Biochemist: The target is an NTP transferase domain-containing protein from Pseudomonadota.

Target sequence: MSKHVAMIMPMAGRGSRFAKEGEILPKPLIQIAGKPFFYWATLGIVREMPGIQLVYIVLQEHVEKFAIDHKIRDYFPDAEVVAIAEVTSGALETALKASTHVDQEASIIVNDCDHAFSYSRLNSACEALSSGVDGFLSHFQSREPHFSFAEYSGDGALVRTAEKDAISNLAIAGIYGFSSFRALSLASERYALDCPYPELFISGVYNEMLKKGALVRGFSVDFHIPFGTPEEYGRALGRVAELESLEQ

Starting minibinder sequence: SFTRWEKIVLLGVVKVAREFPDDPEKVEELYKAVEEVSPEMAAKAREMVNKPTIEELEKWVNED

The two are predicted to dock like this:
């Protein structure tokens, strides 16, 4: 029996003032190339895994003010939408709110809402999670210091991750694989006690897993388009053809 | 006038446009994408393709 895989998209952060009438627009609902951010971020996953369970974590305020749950289901009719009452400390804590909506033994992809990507290796990454690999990281080539980075041994095992420190040319795309929700949850509890960063960056969960002997593999995306900041958004407008290629 | 968000978006747009000085088709595709966001932003981006410097644009972002 194939291991079940679920995608969790944390989307419960504060909004931005992109809304025309001065309302705070949730970041996942900001549009690029005529579609909202969450659509592009999801499309990179469902193109490769069309039957994957989709779980979105949103603020209840955004359900009430923007009908974000209906907007998600307009694109992905079978999506599960979990509304939480208050913002959390960050994306990791938000992702963990999916606990009652996923099988504890299901493999997990935690996916950011503010990027687009093509990921032909995604099925191979998920198959590795069924074959003794405890987690995967997703990579593109960069040395820009604001990204997270990973270093691998000669046999392809993760040695460490580093937030905002270019220890390699392997920048981390915000598609994070874990062999089970239980494993993600346990590692996150230990990480919260021992985190060296001012925030619980998801890349740091892997360093905690490594302390317990976890095996983590890296897989390259075909391309990665971040648009989570206004400057990144402006740059992404030069990559609309790549965005549109994901719809083909 | 432009909001701070719009000015920062335009900074990103201008940086991309200047990376392709010899590819007018690529740059025109960029401006069409900007026009879908705002015709006024696209007009501004076209105006700024050669001037000001990136440093001057960063200064402009911080005005207002």
């Amino acid at each position: 029996m194939s291991k079940h895989v679920a995608m969790i998209m944390p989307m419960a952060g504060r909004g931005s003032r992109f809304a025309k009438e001065g309302e705070i627009l949730p970041k996942p609902l900001i549009q690029i190339a005529g579609k909202p951010f969450f659509y592009w971020a999801t499309l990179g996953i469902v193109r490769e895994m069309p039957g994957i369970q989709l779980v979105y974590i949103v603020l209840q305020e955004h359900v009430e003010k923007f009908a974000i749950d209906h907007k998600i289901r307009d694109y992905f009719p079978d999506a599960e939408v979990v509304a939480i009452a208050e913002v959390t400390s960050g994306a990791l804590e938000t992702a963990l709110k999916a606990s009652t909506h996923v099988d504890q033994e299901a493999s997990i992809i935690v996916n950011d809402c503010d990027h687009a990507f093509s990921y032909s290796r995604l099925n191979s990454a998920c198959e590795a999670l069924s074959s003794g690999v405890d987690g995967f990281l997703s990579h593109f080539q960069s040395r820009e210091p604001h990204f997270s980075f990973a270093e691998y041994s000669g046999d392809g095992a993760l040695v460490r991750t580093a937030e905002k420190d270019a220890i390699s040319n392997l920048a981390i795309a915000g598609i994070y694989g874990f062999s089970s929700f239980r494993a993600l949850s346990l590692a996150s509890e230990r990480y919260a006690l021992d985190c060296p960063y001012p925030e619980l960056f998801i890349s740091g969960v892997y360093n905690e897993m490594l302390k317990k002997g976890a095996l983590v593999r890296g897989f390259s995306v075909d391309f990665h388009i971040p648009f989570g900041t206004p400057e990144e958004y402006g740059r992404a407008l030069g990559r609309v053809a790549e965005l549109e290629s994901l719809e083909q | 006038s432009f909001t701070r968000w719009e000015k920062i978006v335009l900074l990103g747009v201008v940086k991309v446009a200047r990376e392709f000085p010899d590819d007018p088709e690529k740059v025109e595709e960029l401006y069409k994408a900007v026009e879908e966001v705002s015709p006024e932003m696209a007009a501004k981006a076209r105006e700024m393709v050669n001037k000001p410097t990136i440093e001057e644009l960063e200064k402009w972002v911080n005005e207002d």

All the structures and outcomes we discuss are computed predictions, not measurements. What happens when the binder's tryptophan 5 goes to methionine, lysine 15 to glutamine and lysine 26 to asparagine?

Structural biologist: Predicted binding is much weaker, and the mutant cannot be placed reliably. Originally, Trp5 rests against target Phe18, Pro230 and Tyr233, Lys15 forms a salt bridge with target Glu231, and Lys26 hydrogen-bonds to the backbone of target Gly238. Disturbing any of these could matter.

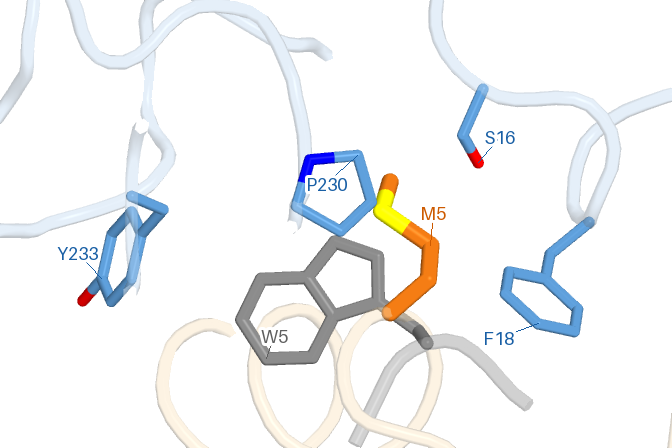
Tryptophan 5 to methionine near target Phe18, Pro230 and Tyr233, with the old side chain gray, the new orange and target residues blue. Throughout, dashed lines are the polar contacts of just the one model drawn; the text goes by what most predictions agree on, which may be fewer bonds.

Biochemist: What about lysine 26 to glutamate and glutamate 36 to phenylalanine, in the binder's second helix?

Structural biologist: That is computed to be unfavorable. Glutamate cannot donate lysine's hydrogen bond to target Gly238, and Phe36 only grazes target Gly34, probably offering little in return.

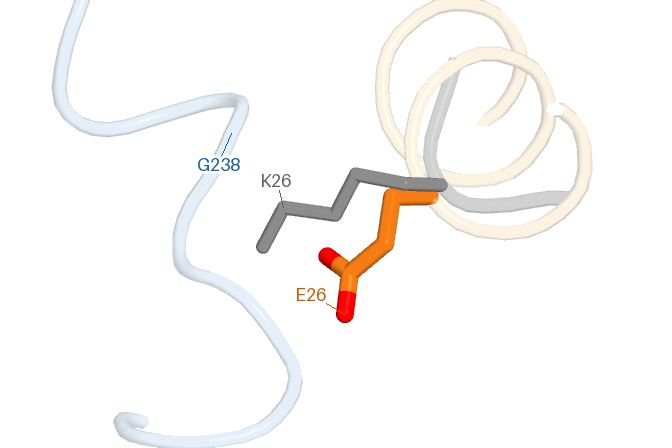
Lysine 26 to glutamate beside target Gly238.

Biochemist: Lysine 15 to leucine, glutamate 19 to tryptophan and leucine 30 to glutamate?

Structural biologist: Predicted binding is far weaker, with no dependable pose. The swaps remove the charges that pair with target Glu231 and Arg235, and put a carboxylate where Leu30 lay against target Leu237 and Gly238.

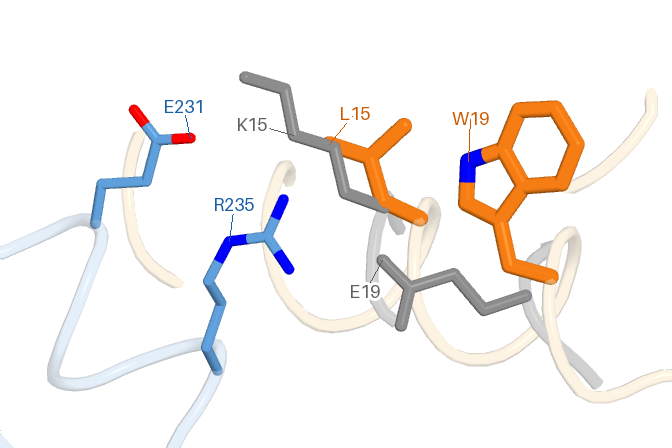
Glutamate 19 to tryptophan and lysine 15 to leucine, overlaid on the baseline pose near target Glu231 and Arg235.

Biochemist: And leucine 11 to lysine, glutamate 19 to aspartate and leucine 30 to alanine?

Structural biologist: This mutant is computed to be strongly unfavorable, and its placement is uncertain. Leu11 only brushed target Glu231. The shorter Asp19 may not reach target Arg235, and Ala30 offers target Leu237 less hydrophobic surface.

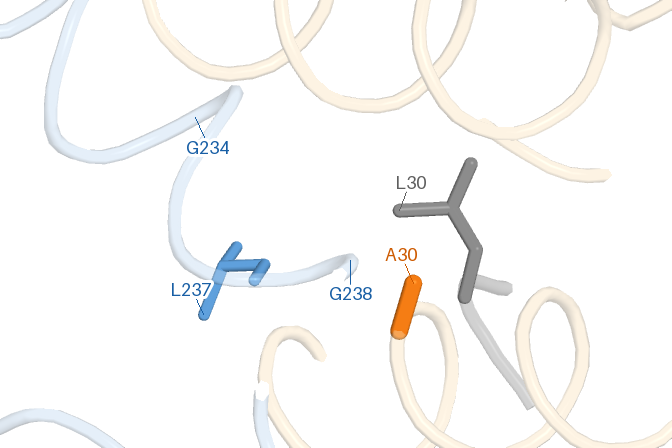
Leucine 30 to alanine near target Gly234, Leu237 and Gly238.

Biochemist: How do valine 9 to proline, leucine 30 to arginine and valine 34 to leucine fare?

Structural biologist: Predicted binding is much weaker, and no convincing complex emerges. Proline may distort the binder's first helix where Val9 met target Pro230 and Tyr233, while arginine brings charge beside target Leu237, which Val34 scarcely reached.

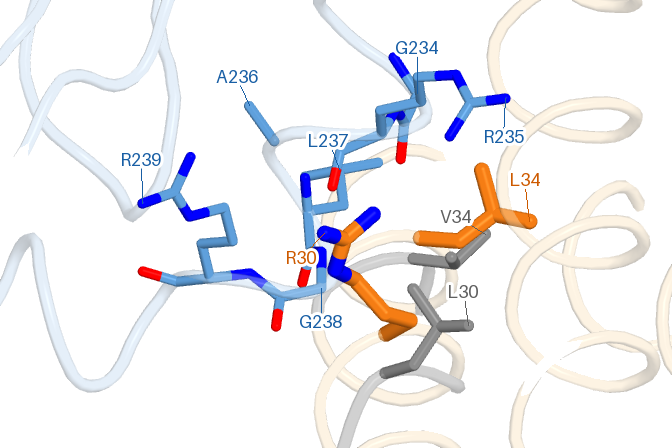
Leucine 30 to arginine and valine 34 to leucine, overlaid on the baseline pose near target Leu237 and Gly238.

Biochemist: What about tryptophan 5 to leucine with valine 9 to isoleucine?

Structural biologist: Predicted binding is stronger, so this becomes the baseline. Leu5 keeps target Pro230 and trades target Phe18 and Tyr233 for Glu21 and Glu23. Ile9 retains valine's partners. Binder Arg4 and Ile8 now also meet target Glu21, Arg4 through a salt bridge. The smaller Leu5 may let them approach, though neither swap is tested alone.

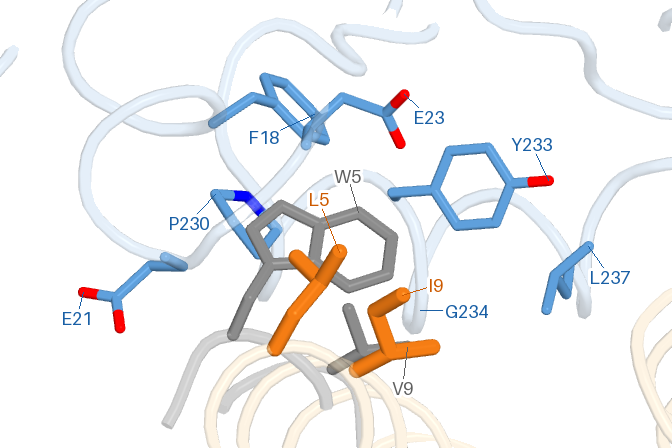
Tryptophan 5 to leucine and valine 9 to isoleucine near target Glu21, Glu23, Pro230 and Tyr233.

Biochemist: Arginine 4 to leucine with isoleucine 8 to valine?

Structural biologist: The pair is computed to be highly unfavorable. Both positions let go of target Glu21, and binder Leu5 shifts from it to target Phe18. Losing that cluster, salt bridge included, is the likely cost.

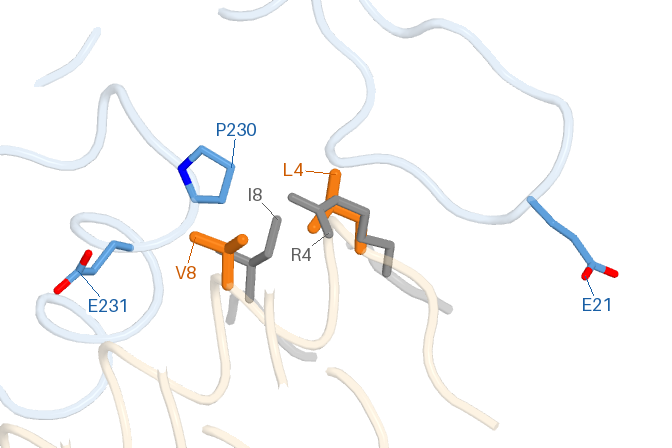
Isoleucine 8 to valine and arginine 4 to leucine near target Glu21, Pro230 and Glu231.

Biochemist: And arginine 4 to leucine with leucine 5 to valine?

Structural biologist: Here predicted binding is weaker. The salt bridge disappears again, and binder Ile8 leaves target Glu21. Val5 gains target Phe18 and binder Val37 gains target Tyr233, apparently without compensating.

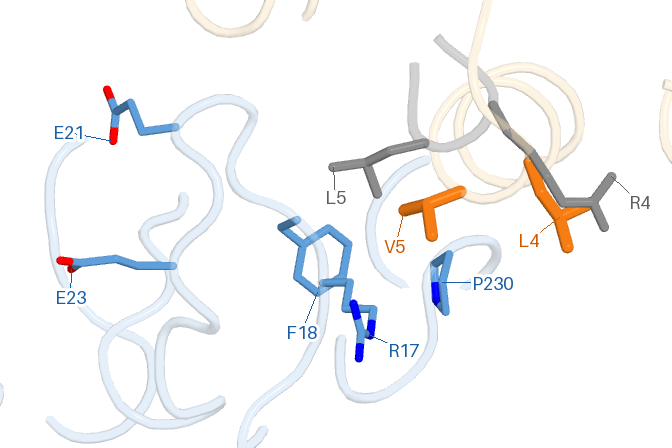
Leucine 5 to valine and arginine 4 to leucine near target Phe18, Glu21 and Pro230.

Biochemist: What do valine 13 to methionine and lysine 15 to glutamate do?

Structural biologist: They make predicted binding far weaker and leave the pose unresolved. Val13 sits against target Gly234, where methionine may be too long, and Glu15 would face target Glu231 with repulsion in place of a salt bridge.

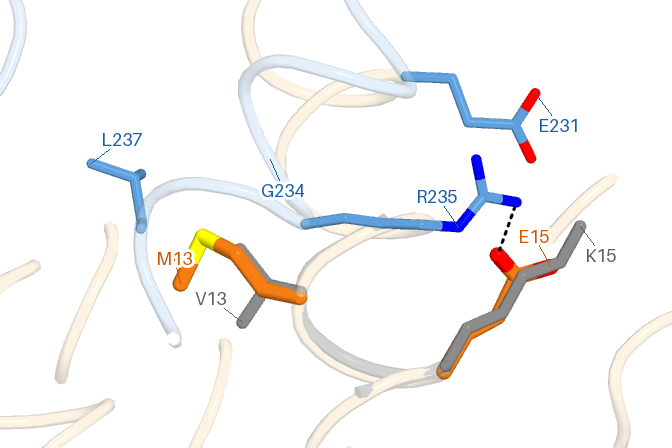
Valine 13 to methionine and lysine 15 to glutamate near target Glu231, Gly234 and Arg235.

Biochemist: Leucine 5 to lysine with valine 34 to glutamate?

Structural biologist: That is computed to be very unfavorable, with no trustworthy placement. Both swaps put charge at hydrophobic contacts, position 5 on target Pro230 and position 34 on target Leu237, where shedding water is probably costly.

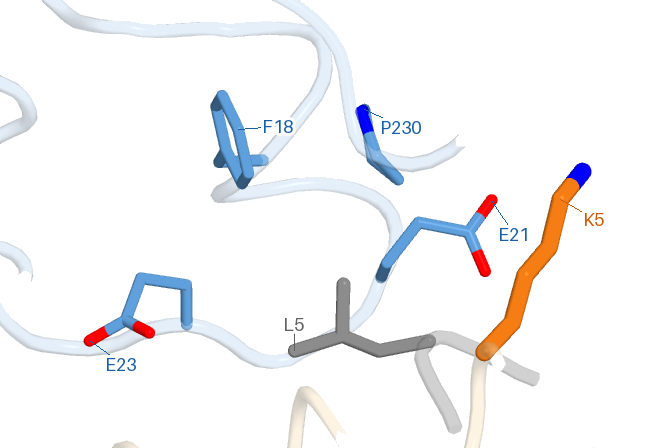
Leucine 5 to lysine near target Glu21, Glu23 and Pro230.

Biochemist: How about leucine 5 to valine and leucine 30 to tyrosine?

Structural biologist: Predicted binding comes out much weaker. Tyr30 keeps leucine's contacts and adds a hydrogen bond to the backbone of target Gly234, but binder Val5 and Ile8 are both off target Glu21. That loss, or tyrosine's bulk, may outweigh the new bond.

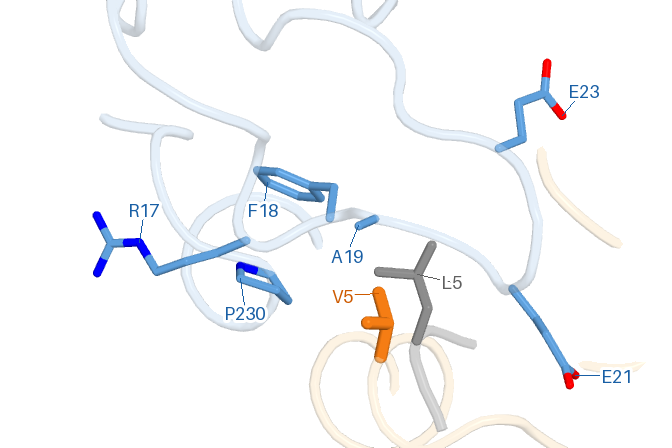
Leucine 5 to valine near target Phe18, Glu21 and Pro230.

Biochemist: Leucine 5 to aspartate, glycine 12 to aspartate and leucine 30 to tyrosine?

Structural biologist: The mutant is computed to be strongly unfavorable and finds no clear pose. Gly12 skims target Glu231, Gly234 and Arg235, perhaps leaving little room for a side chain. Both aspartates would also sit near target glutamates.

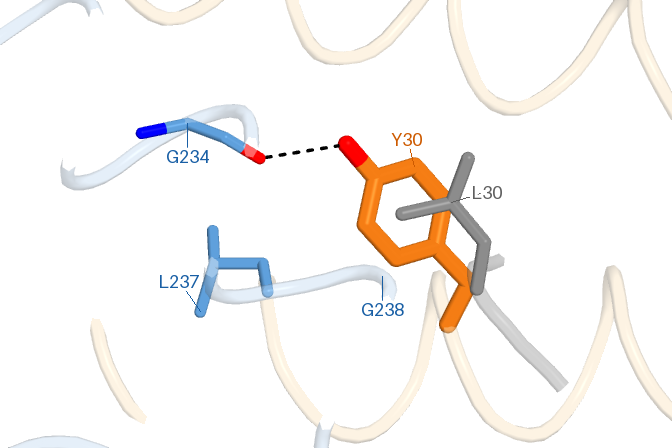
Leucine 30 to tyrosine near target Gly234, Leu237 and Gly238.

Biochemist: And isoleucine 8 to leucine with glutamate 36 to alanine?

Structural biologist: This pair is computed to be favorable and joins the baseline. Leu8 keeps target Glu21 and Pro230 but drops Glu231, while position 36 has no stable contact either way. The contacts don't explain the gain, though both new residues generally suit helices.

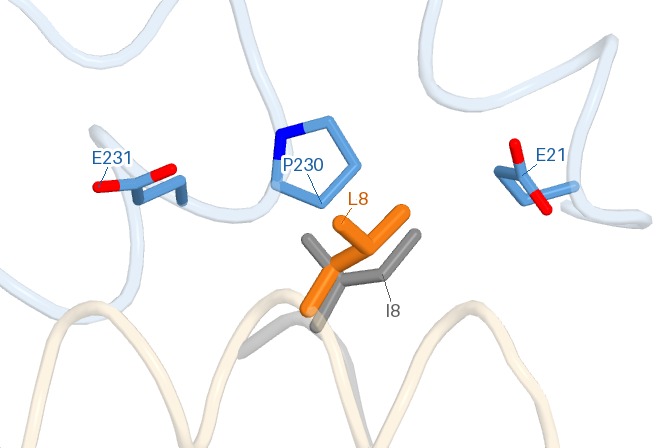
Isoleucine 8 to leucine near target Glu21, Pro230 and Glu231.

Biochemist: What about leucine 5 to isoleucine and leucine 11 to phenylalanine?

Structural biologist: Predicted binding is weaker. Ile5 keeps target Pro230 but exchanges Glu21 for Arg17 and Phe18. Phe11 touches target Glu231 as leucine did, while binder Lys15 loses its packing there, so either swap could be responsible.

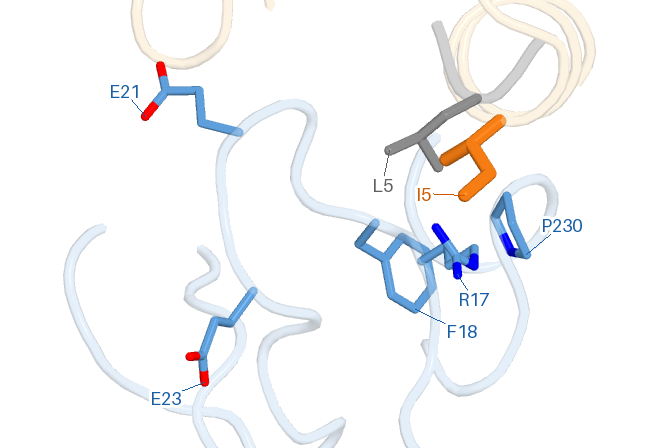
Leucine 5 to isoleucine near target Arg17, Phe18, Glu21 and Pro230.

Biochemist: Leucine 5 to isoleucine, leucine 8 to tyrosine and isoleucine 9 to valine?

Structural biologist: Together they are computed to be unfavorable. Val9 keeps isoleucine's partners, but binder positions 4, 5 and 8 all lose target Glu21, again suggesting its importance. Binder Val34 also leaves target Leu237.

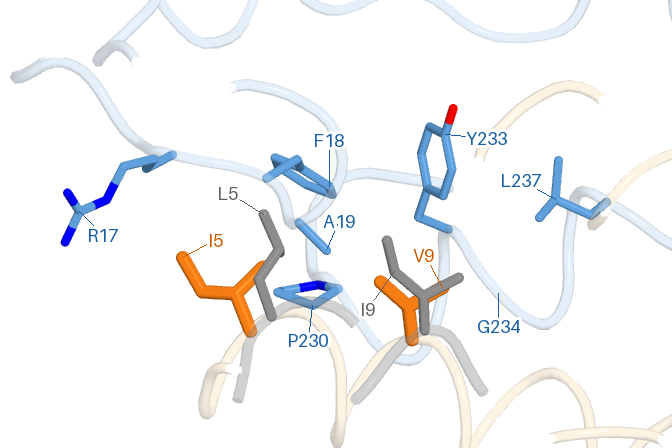
Leucine 5 to isoleucine and isoleucine 9 to valine near target Phe18, Pro230 and Tyr233.

Biochemist: How do leucine 5 to lysine and valine 37 to isoleucine fare?

Structural biologist: Predicted binding is far weaker. Despite the acidic residues nearby, Lys5 meets only target Pro230. Ile37 adds target Tyr233, but binder Leu8, Lys15 and Val34 lose packing against target Glu21, Glu231 and Leu237, respectively, which probably costs more.

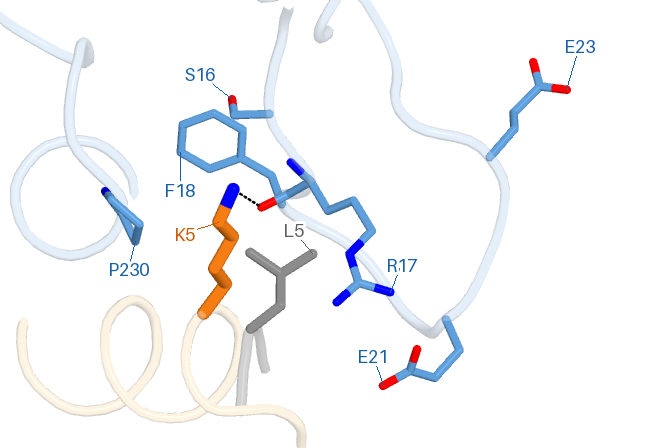
Leucine 5 to lysine near target Glu21, Glu23 and Pro230.

Biochemist: Glutamate 6 to glutamine, methionine 48 to leucine and proline 52 to alanine?

Structural biologist: Predicted binding is stronger, and all three enter the baseline. None holds a target contact before or after, and binder Val34 slips off target Leu237, so the contacts offer no explanation. An effect on the binder's own fold is possible.

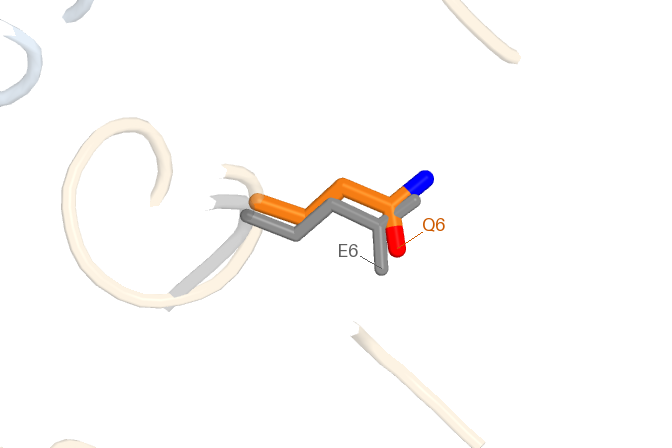
Glutamate 6 to glutamine, with no target residue near enough to draw.

Biochemist: Which design is best overall?

Structural biologist: That latest baseline, carrying Leu5, Gln6, Leu8, Ile9, Ala36, Leu48 and Ala52. Its predicted binding is much stronger than the starting design's, and its interface is modelled with confidence.

Final sequence: SFTRLQKLILLGVVKVAREFPDDPEKVEELYKAVEAVSPEMAAKARELVNKATIEELEKWVNED

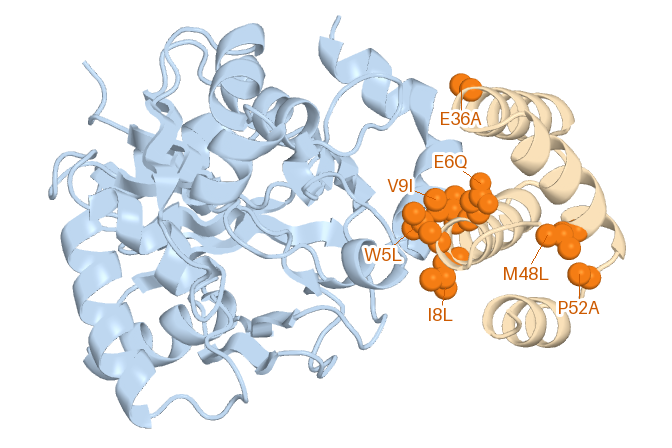
The final complex, with the target pale blue, the binder pale orange and side chains that differ from the start as orange spheres.

Biochemist: So what does this target want from a binder?

Structural biologist: The predictions favor aliphatic packing flanked by matched charges. On the binder's first helix, Leu5, Leu8 and Ile9 gather around target Pro230, with both leucines also reaching target Glu21. Binder Leu11, Val13 and Val16 cover target Glu231, Gly234 and Arg235. Positive side chains at 4 and 15 pair with target Glu21 and Glu231, and glutamate at 19 pairs with target Arg235. From the second helix, the nonpolar Leu30, Ala33 and Val37 surround target Leu237.

The predictions disfavor breaking those salt bridges, losing hold of target Glu21, or replacing leucine at 5 or 30, particularly with a charged residue. Proline at 9 and larger side chains at 12 or 13 also look risky. Every mutant combines swaps, so each preference at a single position remains an inference.